# Shaping a nanobody against FlbD

The target is the flagellar protein FlbD from Eubacteriales: MIFLTKLDGKEFLLNELMIESVTETPDTVITLSNGHTYIVRESMKELQNKILEYNRRRRRFGRKAAADGQEPLT

The starting nanobody, numbered sequentially along its chain: DVQLVESGGGLVQAGGSLRVSCAASGRTSSLNQMGWFRQAPGKEREFVAAIGLIMIMTYYADSVKGRFTISRDSAKNTVYLQMNSLKPEDTAVYYCAAAKKFYFGAGLRPGNFDYWGQGTQVTVSS

In silico complex, binder last:
Amino acid sequence: MIFLTKLDGKEFLLNELMIESVTETPDTVITLSNGHTYIVRESMKELQNKILEYNRRRRRFGRKAAADGQEPLT
Amino acid sequence: DVQLVESGGGLVQAGGSLRVSCAASGRTSSLNQMGWFRQAPGKEREFVAAIGLIMIMTYYADSVKGRFTISRDSAKNTVYLQMNSLKPEDTAVYYCAAAKKFYFGAGLRPGNFDYWGQGTQVTVSS
Repeated sequence: MIFLTKLDGKEFLLNELMIESVTETPDTVITLSNGHTYIVRESMKELQNKILEYNRRRRRFGRKAAADGQEPLT
Repeated sequence: DVQLVESGGGLVQAGGSLRVSCAASGRTSSLNQMGWFRQAPGKEREFVAAIGLIMIMTYYADSVKGRFTISRDSAKNTVYLQMNSLKPEDTAVYYCAAAKKFYFGAGLRPGNFDYWGQGTQVTVSS
């Protein structure tokens, strides 16, 4: 779960495992696998940082997610 | 408006290594993700690996995790797939693909990728 911010400033909690796609032109648009769409204030870079930090915490506590992104080697 | 050109395929013995590369040209500023799919004879095209160009995150199919590494040359619009510990089951045509969106695991399907290369044959003999 990661906290994101809608354009009106309201925070919400999103299960990152449900995310299917993201684009930024210029607003960040998140599309879930169920078809729901969110427009958020976070940039794609900020979103990346939140997902990677959450994934590190989950791995540190022994949990695994099949859809986890990984940092590139370089 | 975007062209993808693969290189580096070939014949290798099981346990061997190959590195394939994909160069993107044209209107590459629209791309959010590049990756590799493969298709063996008589099978559907399947996901292998992907790397984000804005969101710098990597994804791998379970069948290749720990053996394959996707990387990007940040100075060029080029991605690489280093394939180690190759198995006969890895024999396929490897396709480079690019997308205008960044896709997560569930979205890493051939139908979501907008641009495709011609493919490069990788053959792993036993």

All structures and binding effects here come from computation, not measurement.

## CDR1 and CDR2

If the binder carried N32R+I56F, would its predicted binding get stronger?

Prediction: No, it would weaken sharply. In the starting design, our first baseline, binder N32 grazes target T23 and M44, while binder I56 rests against target P72 and hydrogen-bonds through its backbone to Q48. The bulkier mutant cannot be placed reliably on FlbD, so its contacts offer no explanation.

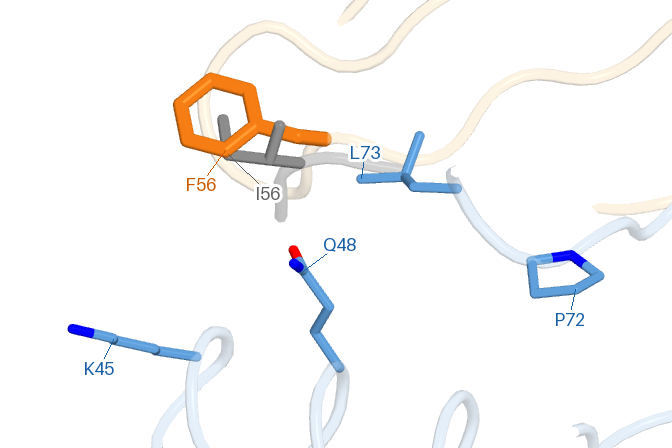
I56F near target K45, Q48, P72 and L73, with the old side chain gray, the new one orange and target residues blue. Each close-up shows one of several predicted models, with close polar atoms joined by dashes; only those that persist from model to model count as bonds in the text.

How should N32S rank against the baseline?

Prediction: About level. The smaller serine keeps a faint contact with target M44 and loses the one with T23, which apparently contributes little. The baseline keeps N32.

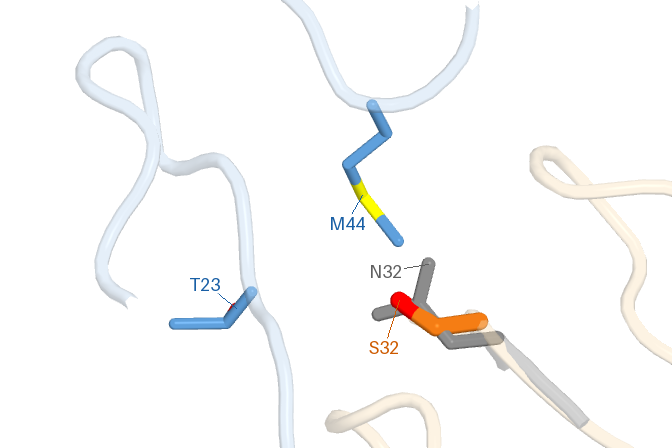
N32S beside target T23 and M44.

What is the expected net effect of I54S+I56D+M57G?

Prediction: A large loss in binding. Binder S54 still meets target M44 but loses the backbone hydrogen bond to K45. Binder D56 keeps its bond to target Q48 but leaves P72, and glycine gives up methionine's contacts with target Q48, L52 and G69. The binder shifts, and its M55 leaves target L47. Stripping hydrophobic side chains from CDR2 is the likely cost.

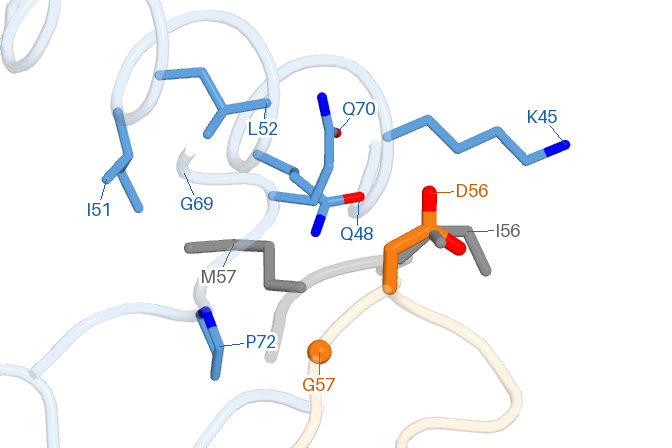
I56D and M57G near target Q48, L52, G69 and P72.

Is FlbD expected to be bound less tightly after M57F+A106S?

Prediction: No, more tightly. Binder F57 keeps methionine's contacts with target Q48 and L52 and trades G69 for I51. Binder S106 brushes target E20, where alanine had no lasting contact. An aromatic ring plausibly suits the hydrophobic helix face, though neither change is tested alone. Both enter the baseline.

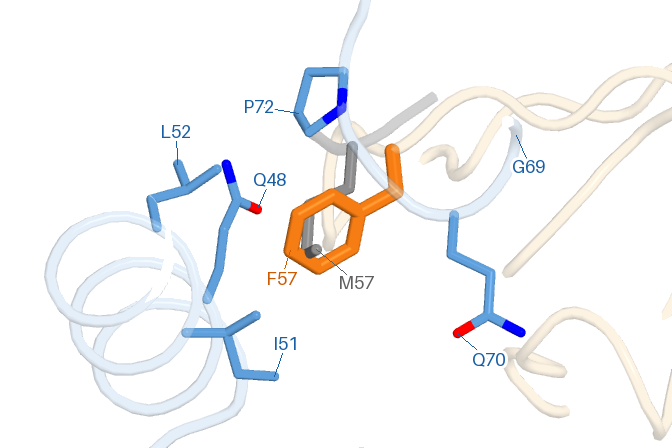
M57F beside target Q48, I51 and L52.

## CDR3 along the target strand

Is F102Y+Y103N predicted to bind worse?

Prediction: Yes, far worse. Binder Y102 retains the backbone pairing with target V22 and adds contact with M44. However, binder N103 only skims target E20 and S21, where tyrosine lay snugly, and binder M55 loses target V22. Either the missing ring at 103 or the added hydroxyl at 102 could be responsible.

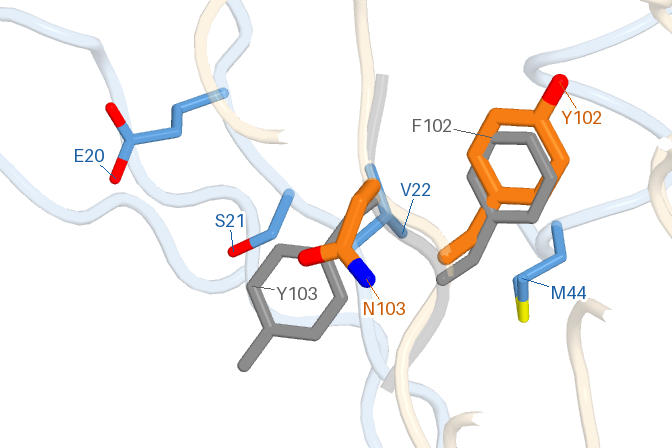
F102Y and Y103N with target E20, S21, V22 and M44.

If the binder carried G105R, would its modelled binding get stronger?

Prediction: Yes, it would. Neither glycine nor arginine touches FlbD consistently here, so the contacts do not explain the gain. Arginine might stiffen the loop or complement nearby acidic target residues. G105R joins the baseline.

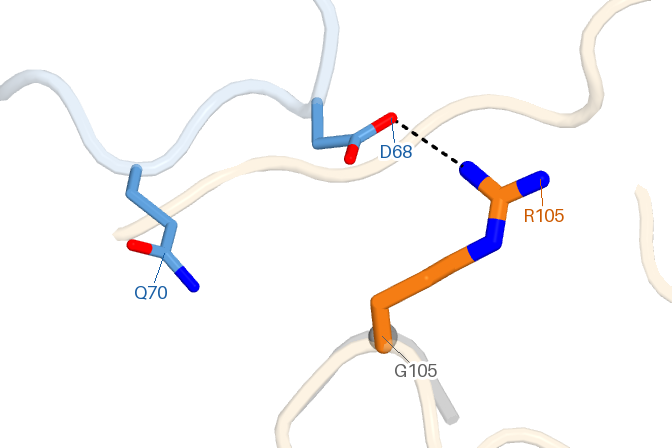
G105R with target D68 and Q70.

## CDR1 and the other loops

Where should N32Y+I54D+F57L rank against the baseline?

Prediction: Below it. Binder Y32 keeps target M44 and adds a hydrogen bond to the E24 backbone, but binder D54 abandons target M44 and only grazes Q48. Binder L57 trades target I51 for G69, and binder M55 loses target V22. New contacts with target Q70 and P72 apparently cannot offset the thinner hydrophobic packing.

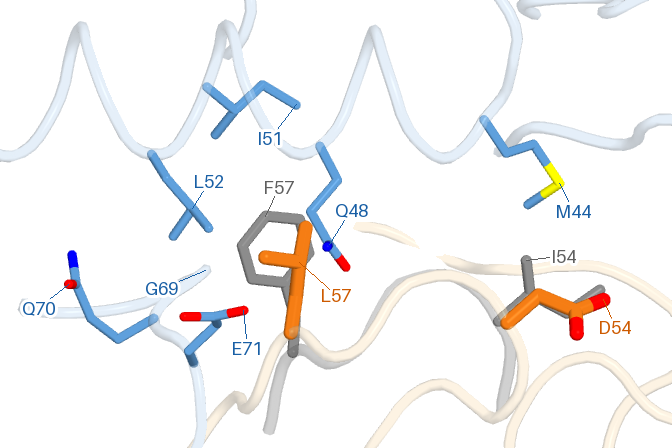
F57L and I54D near target M44, Q48, I51, L52 and G69.

What is the computed net effect of L31S+N32Y+S106P?

Prediction: A large loss in binding. Binder S31 gains only glancing contacts with target T23, E24 and M44, while binder Y32 and M55 lose target M44 and V22, respectively. Proline also lacks the hydroxyl of binder S106, and the hydrogen bond to target S33 disappears. Its rigid ring may strain CDR3, but the changes cannot be separated.

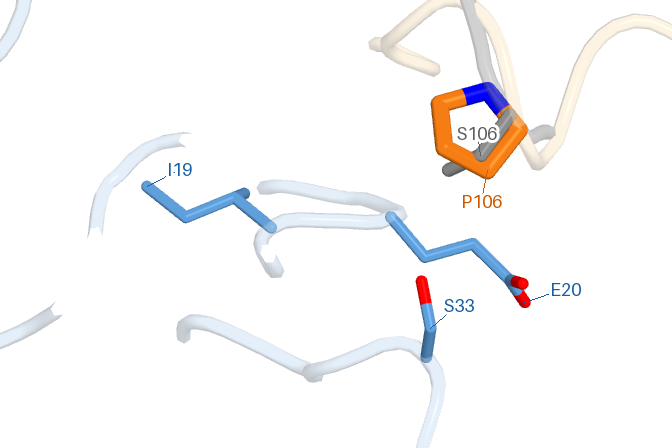
S106P beside target I19, E20 and S33.

Should we expect FlbD to be held less tightly after N32L+F104Y?

Prediction: Yes, much less tightly. Binder L32 keeps target M44 and adds T23. Binder Y104 still meets target I19 and pairs with the E20 backbone, but loses I51. In this pose the new hydroxyl finds no hydrogen-bond partner on FlbD, which may make it costly in a hydrophobic spot.

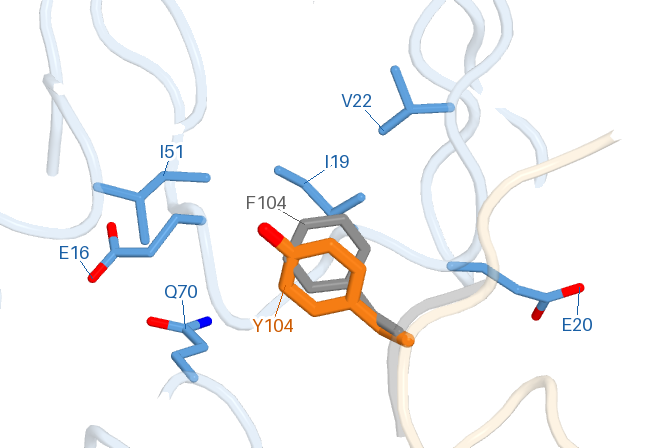
F104Y among target E16, I19, E20, V22 and I51.

Is N32L+F104Y+G107V predicted to bind worse than the baseline?

Prediction: No, better. Binder L32 stays against target M44, but the pose changes. Binder Y104 now hydrogen-bonds to target E16 and nestles among I19, I51 and P72. Binder F57 gains target P72 and T74, and framework F47 reaches target Q70. These gains seem to outweigh losing binder K101's contact with target S21 and binder R109's salt bridge to target E20.

Only G107V separates this mutant from the previous one, so it makes the difference in this background. Valine merely brushes target Q70, as glycine did E20, suggesting that it acts by reshaping the loop. All three changes enter the baseline.

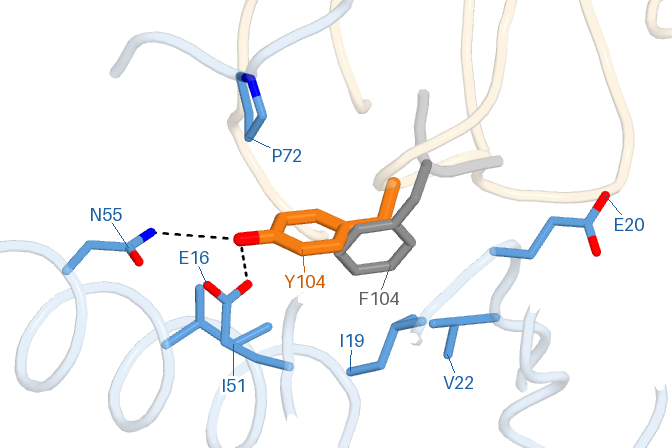
F104Y among target E16, I19, I51 and P72.

## The target's C-terminal tail and central patch

How should L32T+T58Y+V107S rank against this baseline?

Prediction: Far below it. Binder T32 keeps target M44, but binder Y58 simply leans on target L73, losing threonine's hydrogen bonds to that backbone. Binder S107 leaves target Q70 to bond with E20. The binder moves and sheds contacts with target Q70, E71 and T74, suggesting that the hold on the tail matters.

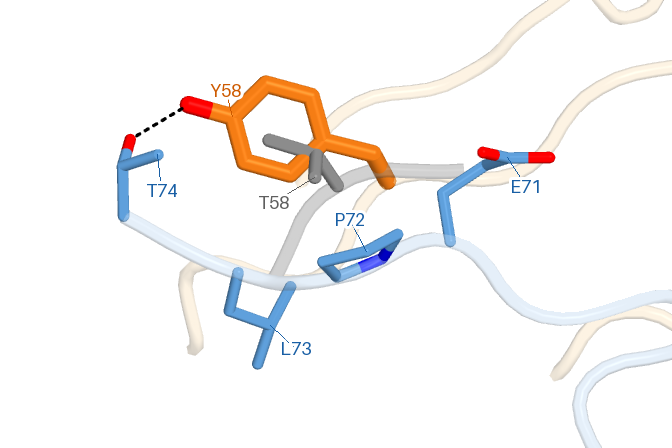
T58Y beside target E71, P72, L73 and T74.

What net effect is expected from F102Y alone?

Prediction: A large loss in binding. Either ring lies against target V22 and M44, with backbone pairing intact. Elsewhere, binder Y104 and V107 settle against target E20, while binder F47 and F57 lose their contacts with target Q70, P72 and T74. A hydroxyl may be unwelcome beside this hydrophobic patch, which would also fit F102Y+Y103N.

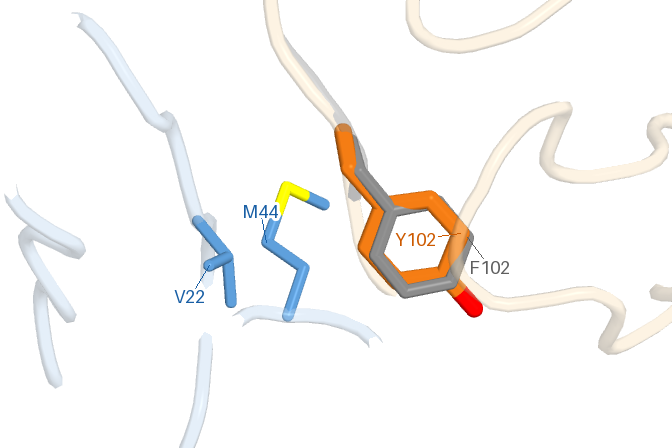
F102Y beside target V22 and M44.

Will the modelled grip on FlbD loosen after F57Y+S106N+V107K?

Prediction: Yes, greatly. Binder Y57 retains target Q48 but loses I51, L52, P72 and T74, perhaps because its polar tip suits that surface poorly. Binder N106 loses serine's faint contacts, and binder T58 no longer bonds to target L73. A new salt bridge from binder K107 to target E20 does not compensate.

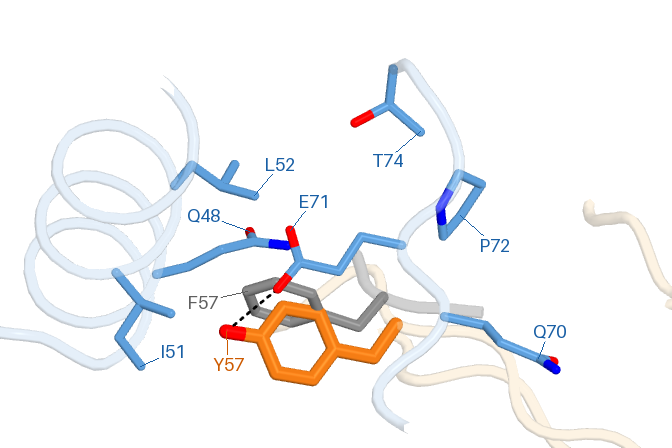
F57Y near target Q48, I51, L52, P72 and T74.

Is V107A expected to bind worse?

Prediction: Yes, far worse. Alanine sits against target E20, whereas valine skimmed Q70. The binder repositions, separating its F47 from target Q70 and its F57 from target T74, and breaking its T58 backbone pairing with target L73. Valine's branched bulk probably supports the pose that engages the tail.

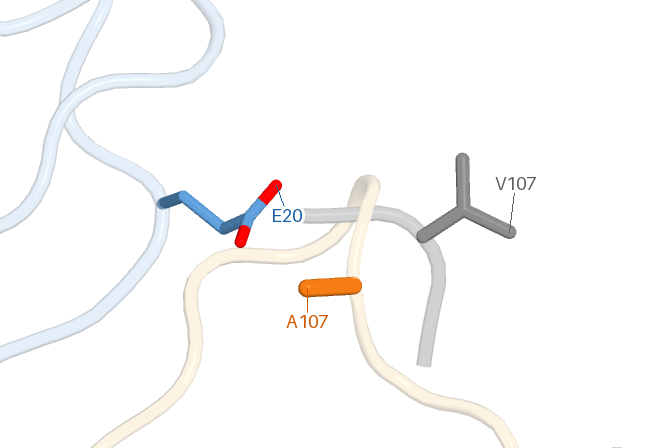
V107A near target E20, with the old binder laid onto the new pose.

If the binder carried M55E+R105W, would its predicted binding get stronger?

Prediction: No, it would weaken greatly. Binder M55 nestles among target V22, M44, L47 and Q48, whereas glutamate makes no lasting contact, probably because burying a charge there is costly. Binder W105 meets target E71 and P72, giving up arginine's contact with L17 and backbone pairing with I19. In the altered pose, binder L53 reaches the target helix, apparently to little avail.

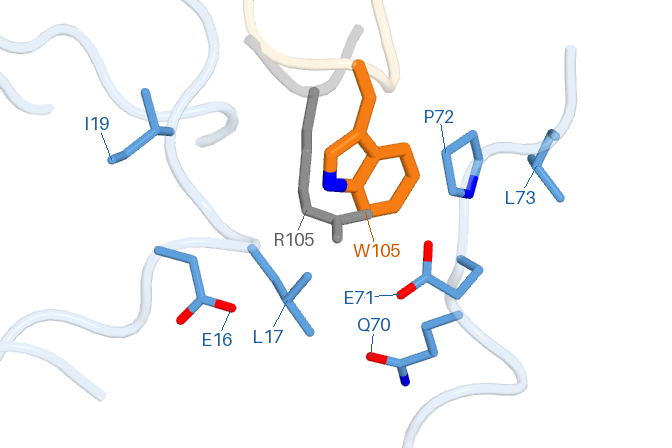
R105W with target L17, I19, E71 and P72.

Where should Y59M+Y104F rank against the baseline?

Prediction: Far below it. Binder M59 loses tyrosine's contacts with target E71 and P72. Binder F104 keeps target I19, I51 and the E20 backbone pairing, but loses P72 and, lacking a hydroxyl, the hydrogen bond to E16. The binder shifts and more tail contacts go. Either change could contribute.

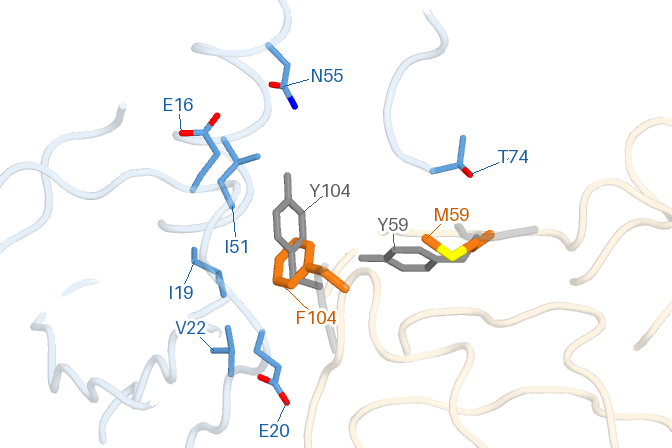
Y104F and Y59M with target E16, I19, E20, I51 and T74.

## The whole interface

The best design carries N32L+M57F+F104Y+G105R+A106S+G107V. It is predicted to bind far better than the start, with a confidently modelled interface.

Its sequence: DVQLVESGGGLVQAGGSLRVSCAASGRTSSLLQMGWFRQAPGKEREFVAAIGLIMIFTYYADSVKGRFTISRDSAKNTVYLQMNSLKPEDTAVYYCAAAKKFYYRSVLRPGNFDYWGQGTQVTVSS

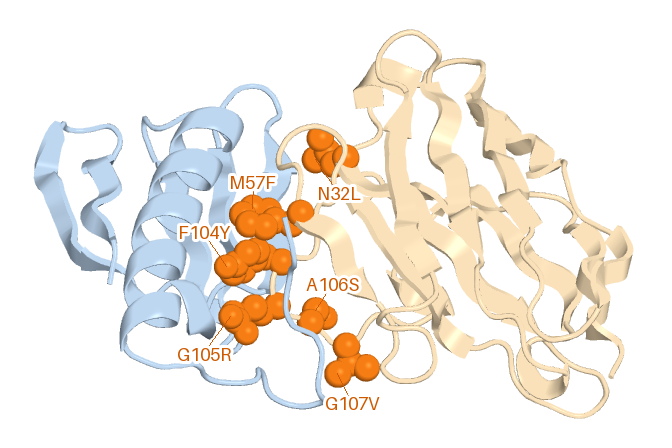
The final complex, with FlbD pale blue, the binder pale orange and side chains that differ from the start as orange spheres.

The predictions favor hydrophobic cover for target V22 and the helix face from M44 to L52. On the binder, that means methionine at 55 and phenylalanine at 57 and 102, supported by L32 and I54. CDR3 pairs backbone to backbone with target I19, E20 and V22, with binder Y103 against target S21 and binder R105 against target L17.

They also favor engaging the target's tail through binder F47, F57, Y59, Y60 and a hydrogen-bonding T58. Binder Y104 is favored together with valine at 107, in a pose that lets it reach target E16.

The predictions argue against acidic replacements in the hydrophobic stretch of CDR2 and against tyrosine at binder 57 or 102, although among these only F102Y is tested alone. They also disfavor replacing binder V107: alanine, serine and lysine each reach target E20, but every such mutant loses part of its hold on the tail.